User: The target is a PEP-CTERM protein-sorting domain-containing protein from Chroococcales.

Target sequence: MMTGWQKISMITSGLALSLTVSPINSVQAAIIPYTFSGTIEFGDLTGESFSGSFNYDDSLLTGSGYEVVDVSDLELTFLGNTFTAVNGDSTPRVEFSEGNFLGLYYSVSSFNPEFSLLPGFSDVSDAKFAYIGSNDAGFGTVQYTVVPEPFTLLGTGTALGLGLLFKRKLKQK

Starting minibinder: QDPAVVALRKERNKAYLRFASKLIKSGKILDKEAAEFFEAQRDFESDDLDATEEEVKQLMDYIEKKAKAKKKKKKK

The two are predicted to dock like this:
């Protein structure tokens, strides 16, 4: 089963490093930080970039069927402007189908051109950034990137582990 | 099926349809033949009509394919 269990297993791999201090790290909020970016690929605005970030809480996801999670901390930059959740026509959200992340739904009709982040259908590769201007419409694909979880404990453990391994190699020679 | 989730799913599919309609009507992404085909399918322009998600996906896949083809023809 490669669903929410596998996400928990990935987090648990990081948490396995955290489990040495588990009471302190037992509050692993399943907050998944993302960045996204892309470039308009078709339309009069071809070449213009968009980018942003958000977090979502995956704790209620089941990995089955259609699921959505509202986000409130979205930030998007496009055409030199910054947009947040309050600029949207509705609350931004991430969508999932059968446990697959599909991307964001987020629409802004209060700006010219109006634009939307539109989630994919079966997987995130279908996701689009689309705009509608006065005499034009266009789109580009969206690249989503999970931001790695904080490395504080992981980085400390790795540094200590590498140090110990380095000591062993020095002793051998 | 949670009716609230179904409604949200329909909302994003309607957004796709609205966008596709604007692209088709702009005449910039599809050739005349394709545009006439989609105008003859008046129902997909109506935000009130029942386009399945698979139909919306097929429409967007077609639009993307045509956009990429047109982009290649305009290379300098």
């Amino acid at each position: 089963m490669m669903t929410g269990w596998q996400k928990i297993s990935m987090i648990t791999s990081g948490l396995a490093l955290s489990l040495t201090v588990s009471p302190i790290n037992s509050v692993q909020a399943a907050i998944i930080p993302y960045t996204f970016s892309g470039t308009i690929e078709f339309g009069d605005l071809t070449g213009e970039s968009f980018s942003g970030s958000f977090n979502y809480d995956d704790s209620l996801l089941t990995g089955s069927g259609y699921e959505v999670v509202d986000v409130s901390d979205l930030e998007l930059t496009f055409l030199g402007n910054t947009f947040t959740a309050v600029n949207g026509d509705s609350t931004p959200r991430v969508e999932f189908s059968e446990g697959n992340f599909l991307g964001l739904y987020y629409s802004v009709s209060s700006f010219n051109p109006e634009f939307s982040l539109l989630p994919g259908f079966s997987d995130v590769s279908d996701a689009k950034f689309a705009y509608i201007g006065s005499n034009d419409a266009g789109f580009g694909t969206v690249q989503y990137t999970v931001v790695p979880e904080p490395f504080t404990l992981l980085g400390t453990g790795t540094a200590l582990g590498l140090g110990l391994l380095f000591k062993r190699k020095l002793k051998q020679k | 099926q949670d009716p609230a989730v179904v409604a949200l799913r329909k909302e994003r599919n309607k957004a796709y349809l609205r966008f596709a309609s604007k692209l088709i009507k702009s005449g910039k992404i599809l050739d005349k033949e394709a545009a006439e085909f989609f105008e003859a399918q008046r129902d997909f322009e109506s935000d009130d009509l029942d386009a399945t998600e698979e139909e919306v996906k097929q429409l967007m896949d077609y639009i993307e394919k045509k956009a990429k083809a047109k982009k290649k023809k305009k290379k300098k």

Reply: Every structure and outcome here comes from prediction, with no affinities measured.

User: The first mutant is p.Val5Leu/p.Phe19Leu/p.Ile29Phe/p.Asp47Ser. Binder Val5 touches target Tyr66, Phe19 covers Ala130, Gly138 and Phe139, Ile29 meets Phe42, and Asp47 has no steady contact. Is binding impaired?

Reply: No, predicted binding is intact, and the starting design stays the parent. Leu5 adds target Val68, Leu19 keeps only Ala130, and Phe29 still meets Phe42. The hydrophobic gains and losses may cancel.

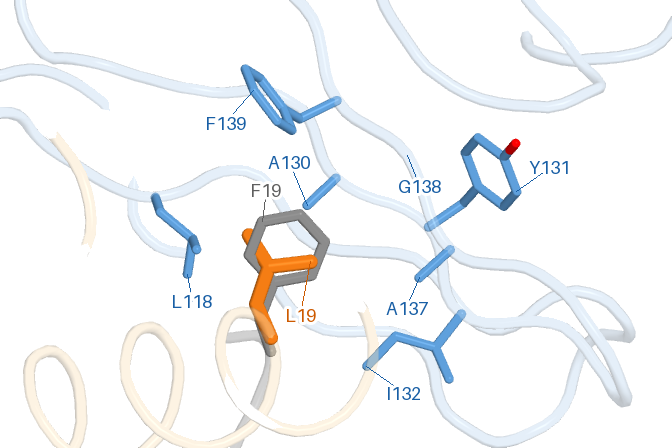
The p.Phe19Leu edit near Ala130 and Phe139, with the old side chain gray, the new one orange and target residues blue. Dashes in these pictures mark polar contacts in a single prediction; some don't hold up in repeat predictions, and the text doesn't count them.

User: In p.Leu23Ile/p.Gln41Ile/p.Ala51Glu, only Leu23 starts in contact, against target Ala137 and Phe139. Which binds more tightly, mutant or parent?

Reply: Neither; they look equivalent in the predictions, so the parent stays. Ile23 keeps both partners, suggesting that this patch accepts either branched shape.

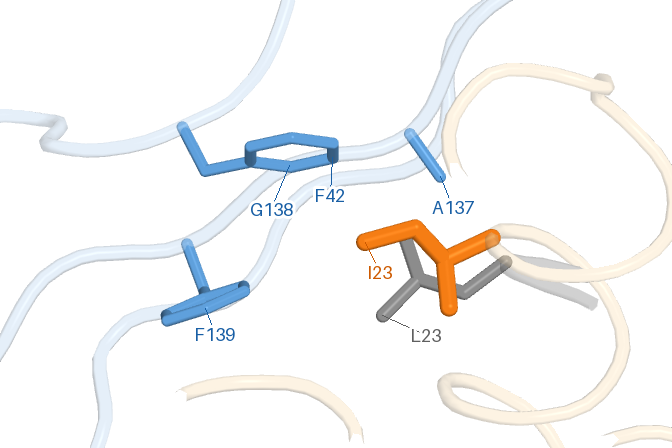
The p.Leu23Ile edit near target Ala137 and Phe139.

User: Take p.Arg9Lys/p.Tyr16His/p.Lys57Gly. Arg9 rests on target Tyr66 and Lys57 on Phe121. Tyr16 touches Leu118, Phe121 and Lys128 and hydrogen-bonds to the Leu118 and Pro119 backbone. Does the binder become less sticky?

Reply: Yes, it is predicted to be less sticky. Lys9 keeps its contact, but His16 loses target Lys128 and both hydrogen bonds, and Gly57 only grazes Phe121. The smaller residues probably leave that loop less well held.

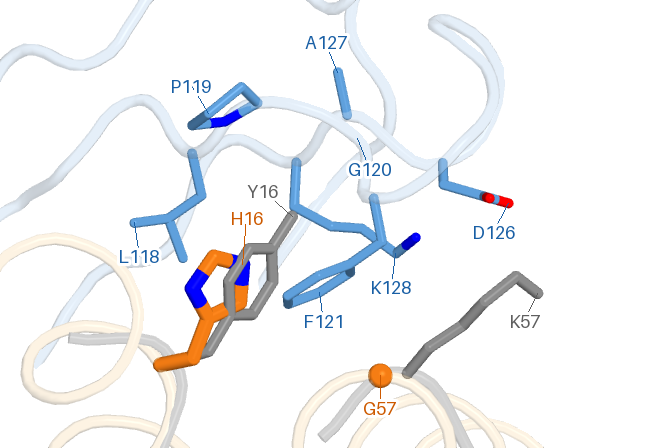
The p.Tyr16His/p.Lys57Gly edits near target Leu118, Pro119 and Phe121.

User: What about p.Asn13Asp/p.Ile63Val/p.Glu64Lys? Asn13 brushes target Phe121, Ile63 brushes Phe139, and Glu64 forms a salt bridge with Lys128. Does affinity fall?

Reply: Yes, predicted affinity falls sharply. Asp13 changes little and Val63 loses contact. Lys64 pairs with target Asp126 but puts a positive charge beside Lys128, a likely source of the loss.

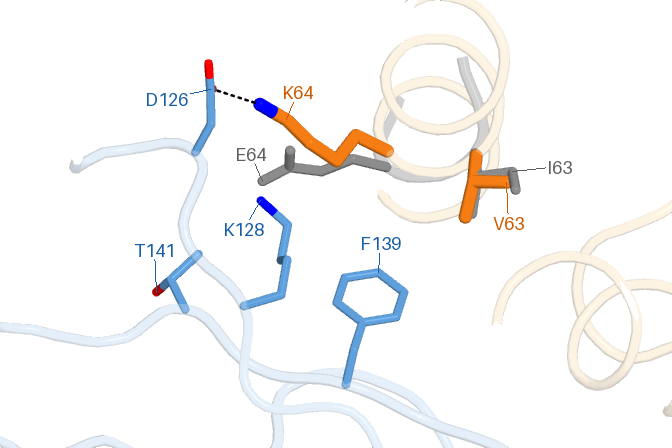
The p.Ile63Val/p.Glu64Lys edits near target Asp126, Lys128 and Phe139.

User: In p.Arg9Asp/p.Phe19Trp/p.Val56Ser/p.Met60Lys, Arg9 starts on target Tyr66, Phe19 on the Ala130 patch, and Val56 and Met60 on Phe121. Is binding impaired?

Reply: Yes, modelled binding is much weaker. Trp19 reaches more of the target, but Ser56 and Lys60 leave Phe121, and binder Arg12 and Tyr16 lose their hydrogen bonds to the target backbone. The bulky ring may displace the helix, or the polar replacements may uncover Phe121.

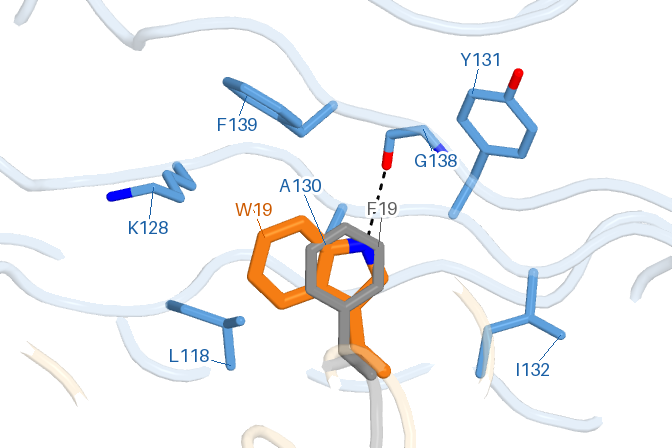
The p.Phe19Trp edit near target Lys128, Ala130 and Ile132.

User: Consider p.Leu23Ala/p.Ile29Val/p.Val56Leu/p.Ile63Leu. Leu23 touches target Ala137 and Phe139, Ile29 Phe42, and Val56 Phe121, while Ile63 skims Phe139. Which binds more tightly?

Reply: Neither is predicted to, so the parent stays. Ala23 nearly loses contact, Val29 and Leu56 keep their partners, and Leu63 settles against target Phe139, perhaps making up for the smaller residue at 23.

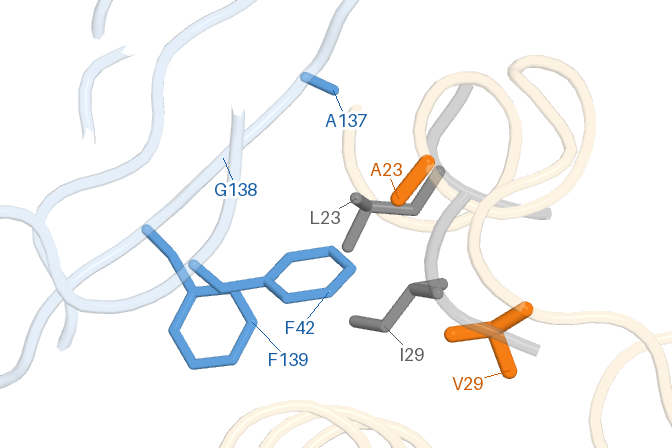
The p.Leu23Ala/p.Ile29Val edits near target Phe42, Ala137 and Phe139.

User: Next is p.Arg12Gly/p.Asn13Gln/p.Lys28Tyr/p.Lys57Glu. Arg12 pairs with target Glu95, hydrogen-bonds to the Gly120 backbone and touches Tyr105, Pro119 and Phe121. Lys28 pairs with Asp44 and Asp136, Lys57 touches Phe121, and Asn13 grazes it. Is the mutant less sticky?

Reply: Yes, far less, by prediction. Gly12 gives up almost everything, Tyr28 trades its salt bridges for target Phe42, and Glu57 sits near Asp126. Removing three positive charges probably suits this acidic surface poorly.

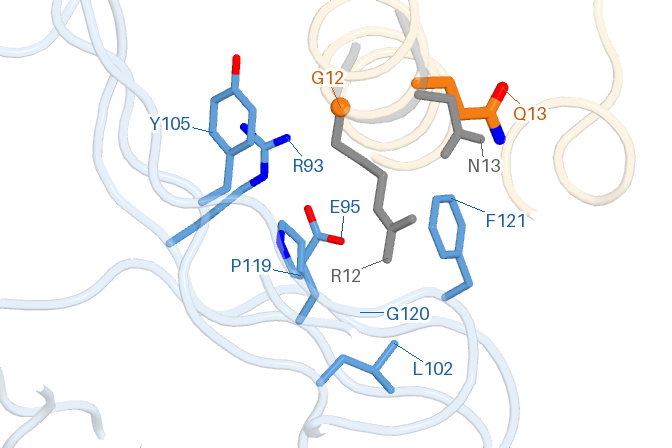
The p.Arg12Gly/p.Asn13Gln edits near target Glu95, Tyr105 and Phe121.

User: In p.Arg9Val/p.Glu11Asp/p.Lys57Leu/p.Ala67Met, Glu11 starts paired with target Arg93 and touching Tyr105. Arg9 meets Tyr66, Lys57 Phe121, and Ala67 Phe42 and Phe139. Is affinity reduced?

Reply: Yes, computed affinity drops steeply. Asp11 hydrogen-bonds to target Tyr105 but seems too short to bridge to Arg93. Met67 loses Phe139, while Val9 and Leu57 keep their partners but shed their charge, so the blame may be shared.

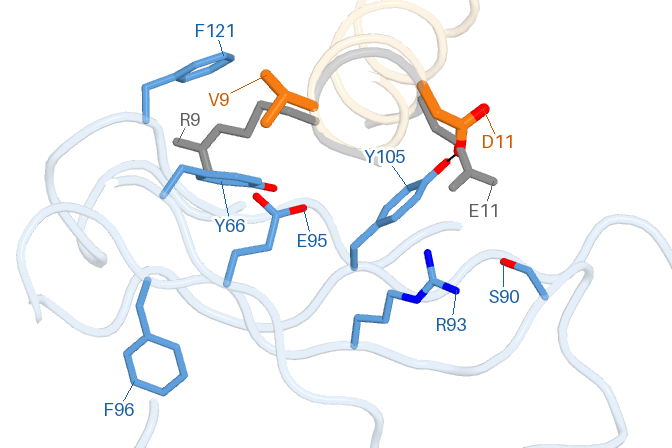
The p.Arg9Val/p.Glu11Asp edits near target Tyr66, Arg93 and Tyr105.

User: With p.Ala15Gly/p.Phe19Leu/p.Leu30Thr, Ala15 starts against target Tyr105, Phe19 covers Ala130, Gly138 and Phe139, and Leu30 has no steady contact. Is binding impaired?

Reply: No, predicted binding improves, and this becomes the parent. Gly15 just brushes target Leu118, Leu19 holds Ala130 and Phe139, and binder Lys22 gains Ala137 and a hydrogen bond to the Ser134 backbone, although Arg12 loses Glu95. Smaller side chains may let the helix settle differently, but no single edit can be credited.

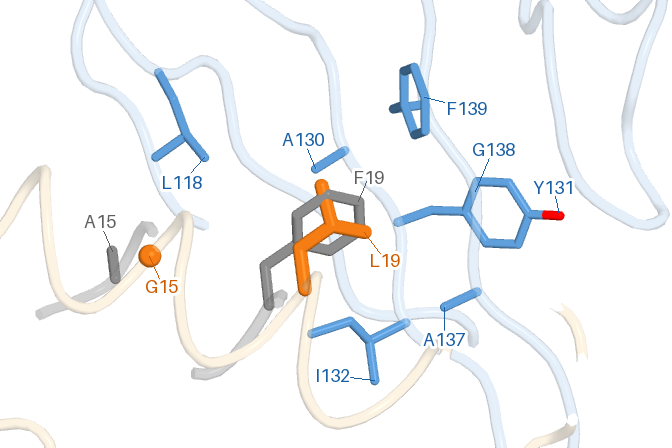
The p.Ala15Gly/p.Phe19Leu edits near target Leu118, Ala130 and Phe139.

User: Now p.Glu11Asn/p.Tyr16Trp/p.Arg18Lys. Glu11 pairs with target Arg93 and Arg18 with Glu114, and Tyr16 hydrogen-bonds to the backbone at Leu118, Pro119, Asp126 and Lys128. Which binds more tightly, this or the new parent?

Reply: The parent does, in the predictions. Lys18 preserves its salt bridge, but Asn11 only hydrogen-bonds to target Tyr105, and Trp16 keeps just the Pro119 bond. Losing the carboxylate and the tyrosine hydroxyl plausibly explains it.

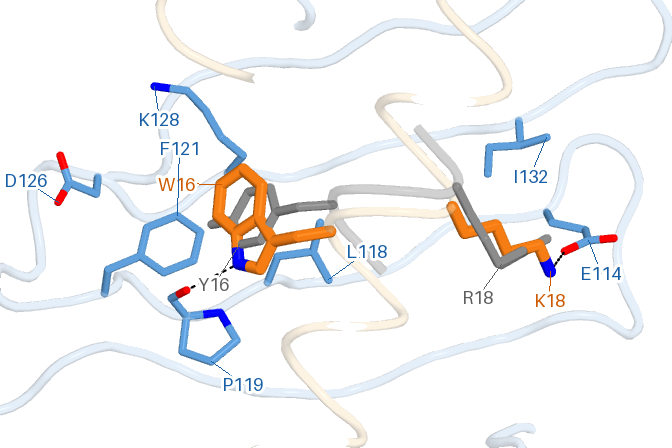
The p.Tyr16Trp/p.Arg18Lys edits near target Glu114, Pro119 and Phe121.

User: In p.Leu8Gln/p.Arg9Glu/p.Glu11Met/p.Val56Ser, Leu8 starts on target Val68 and Arg93, Arg9 on Tyr66, Glu11 on Arg93 and Tyr105, and Val56 on Phe121. Does stickiness decline?

Reply: Yes, it is expected to. Gln8 hydrogen-bonds to target Arg93 and Glu95, and Glu9 and Ser56 keep their partners, but Met11 cannot form a salt bridge. The new polar contacts apparently fail to compensate.

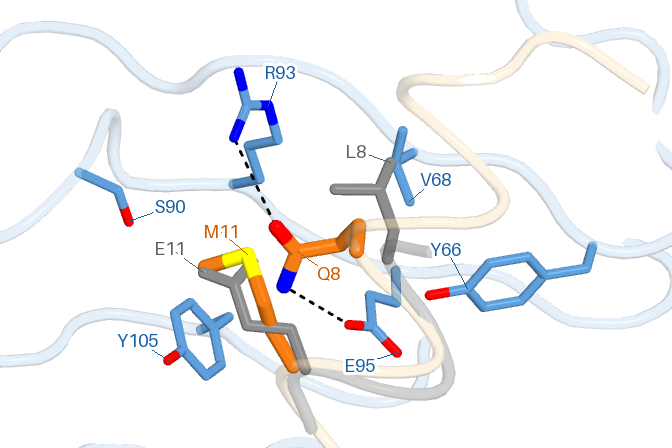
The p.Leu8Gln/p.Glu11Met edits near target Arg93, Glu95 and Tyr105.

User: How about p.Phe44Tyr/p.Glu53Asp/p.Ala67Leu? Phe44 has no steady contact, Glu53 touches target Phe121, and Ala67 touches Phe42. Does affinity drop?

Reply: No, predicted affinity is about the same, and the parent stays. Leu67 spans target Phe42 and Phe139, but Asp53 draws back from Phe121 and binder Leu23 and Lys28 leave Phe42, possibly offsetting that gain.

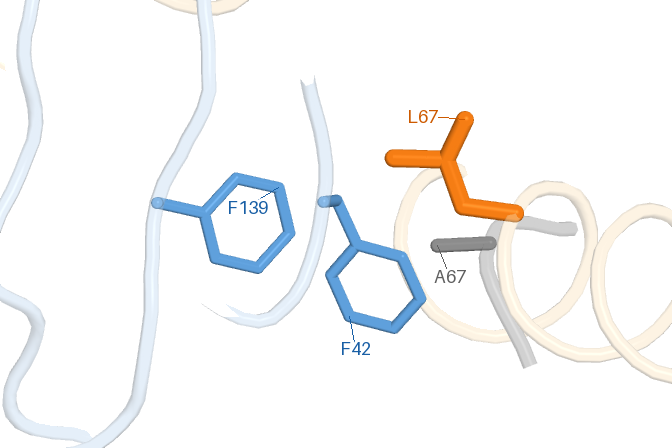
The p.Ala67Leu edit near target Phe42 and Phe139.

User: For p.Arg9Trp/p.Leu19Ala/p.Lys57Glu, Arg9 starts on target Tyr66, Leu19 on Ala130 and Phe139, and Lys57 on Phe121. Is binding impaired?

Reply: Yes, severely, according to the predictions. Trp9 keeps target Tyr66, but Ala19 hardly reaches its patch and Glu57 again lies near Asp126. An unfilled hydrophobic site and charge repulsion probably both contribute.

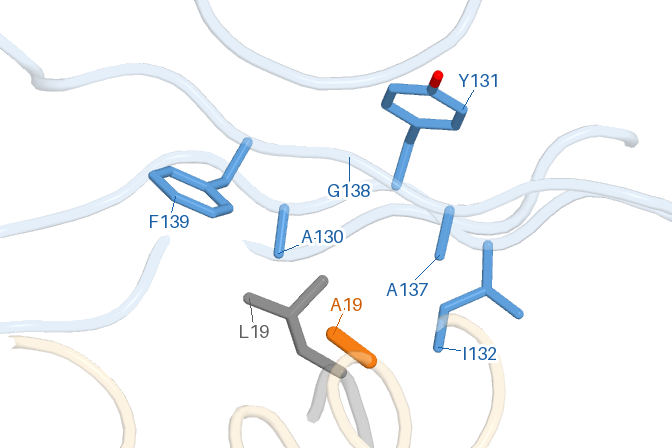
The p.Leu19Ala edit near target Ala130, Ile132 and Phe139.

User: Take p.Val5Leu/p.Arg18Lys/p.Lys22Ala/p.Ala67Leu. Val5 touches target Tyr66, Arg18 pairs with Glu114, and Ala67 meets Phe42. Lys22 touches Ile132 and Ala137 and hydrogen-bonds to the Gly133 and Ser134 backbone. Which binds more tightly?

Reply: The mutant is predicted to, and it becomes the parent. Leu5 and Lys18 keep their partners, Ala22 retains only target Ile132, and Leu67 adds Phe139. Binder Arg12 pairs with Glu95 again, and Lys57 with Asp126. Leu67 and similar gains have appeared without benefit before, so the combination may be what matters.

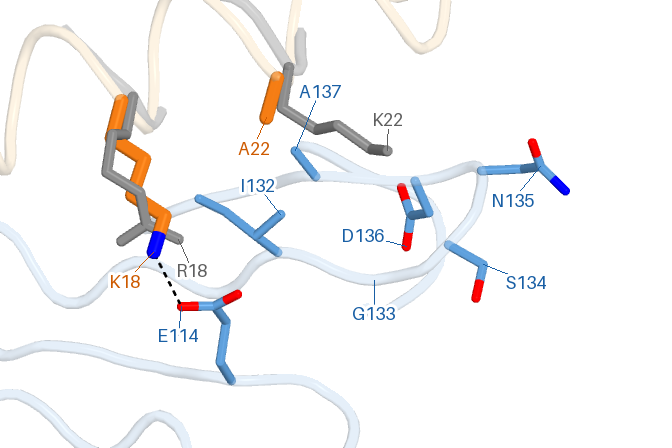
The p.Arg18Lys/p.Lys22Ala edits near target Glu114, Ile132 and Ser134.

User: In p.Leu8Met/p.Leu23Ala/p.Lys71Phe, Leu8 starts on target Tyr66, Val68 and Arg93, and Leu23 on Ala137 and Phe139. Lys71 touches Phe42 and hydrogen-bonds to the Glu41 backbone. Is the mutant less sticky?

Reply: Yes, modelled stickiness falls. Met8 loses target Tyr66, Ala23 loses Phe139, and Phe71 trades its hydrogen bond for contact with Thr46. Ala23 was tolerated alongside Leu63, so its cost may depend on its neighbors.

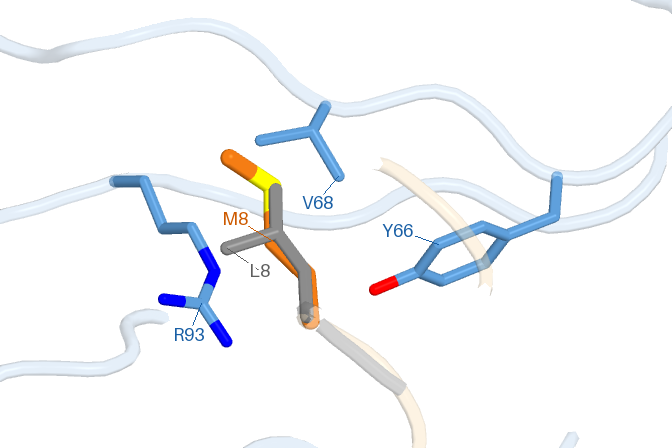
The p.Leu8Met edit near target Tyr66, Val68 and Arg93.

User: Consider p.Glu11Asp/p.Glu64His/p.Leu67Asn/p.Lys71Ile. Glu11 pairs with target Arg93 and Glu64 with Lys128, Leu67 covers Phe42 and Phe139, and Lys71 meets Glu41 and Phe42. Is affinity reduced?

Reply: Yes, predicted affinity is far lower. Both salt bridges vanish, Asn67 loses target Phe139, and Ile71 loses contact. His64 and Asn67 hydrogen-bond to Glu41, which seems a poor exchange for charge pairing and hydrophobic cover.

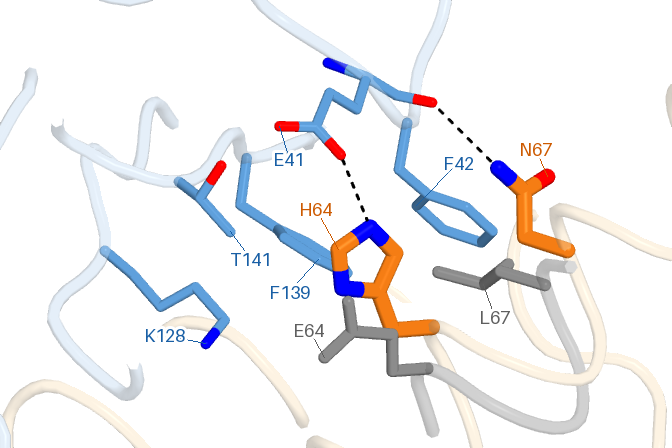
The p.Glu64His/p.Leu67Asn edits near target Glu41, Phe42 and Lys128.

User: Which design is best overall?

Reply: The current parent, carrying p.Val5Leu/p.Ala15Gly/p.Arg18Lys/p.Phe19Leu/p.Lys22Ala/p.Leu30Thr/p.Ala67Leu. It is predicted to bind far better than the start, with a confidently modelled interface.

Its sequence: QDPALVALRKERNKGYLKLASALIKSGKITDKEAAEFFEAQRDFESDDLDATEEEVKQLMDYIEKKLKAKKKKKKK

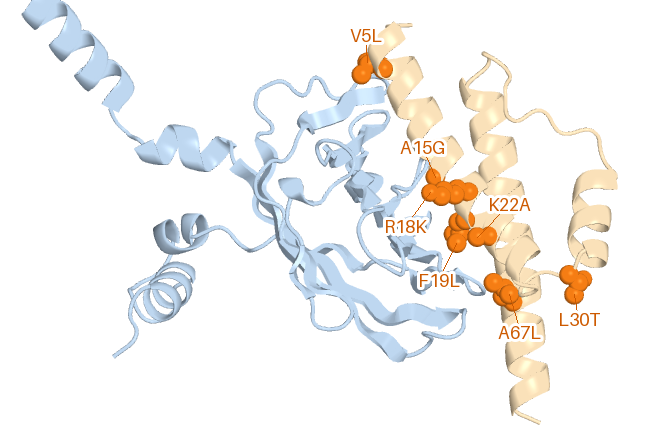
The final complex, with the target pale blue, the binder pale orange and side chains that differ from the start as orange spheres.

User: What does this target want from a binder?

Reply: The predictions favor matched charges around hydrophobic contacts, though edits always came in groups, so individual roles are inferred. Binder Glu11 and Glu64 pair with target Arg93 and Lys128. Binder Arg12, Lys18, Lys28 and Lys57 meet target Glu95, Glu114, Asp44/Asp136 and Asp126, respectively. Binder Tyr16 supplies both a ring against target Phe121 and hydrogen bonds to the nearby backbone.

Leucines suit binder positions 5 and 8, near target Tyr66, and 19, 23 and 67, around target Phe139. Small residues are accommodated at binder positions 15 and 22.

The predictions disfavor shortening or neutralizing binder Glu11, reversing the charge at 57 or 64, and putting alanine or tryptophan at 19. Every mutant replacing binder Arg9, Arg12 or Tyr16 also fares worse, so these are best kept.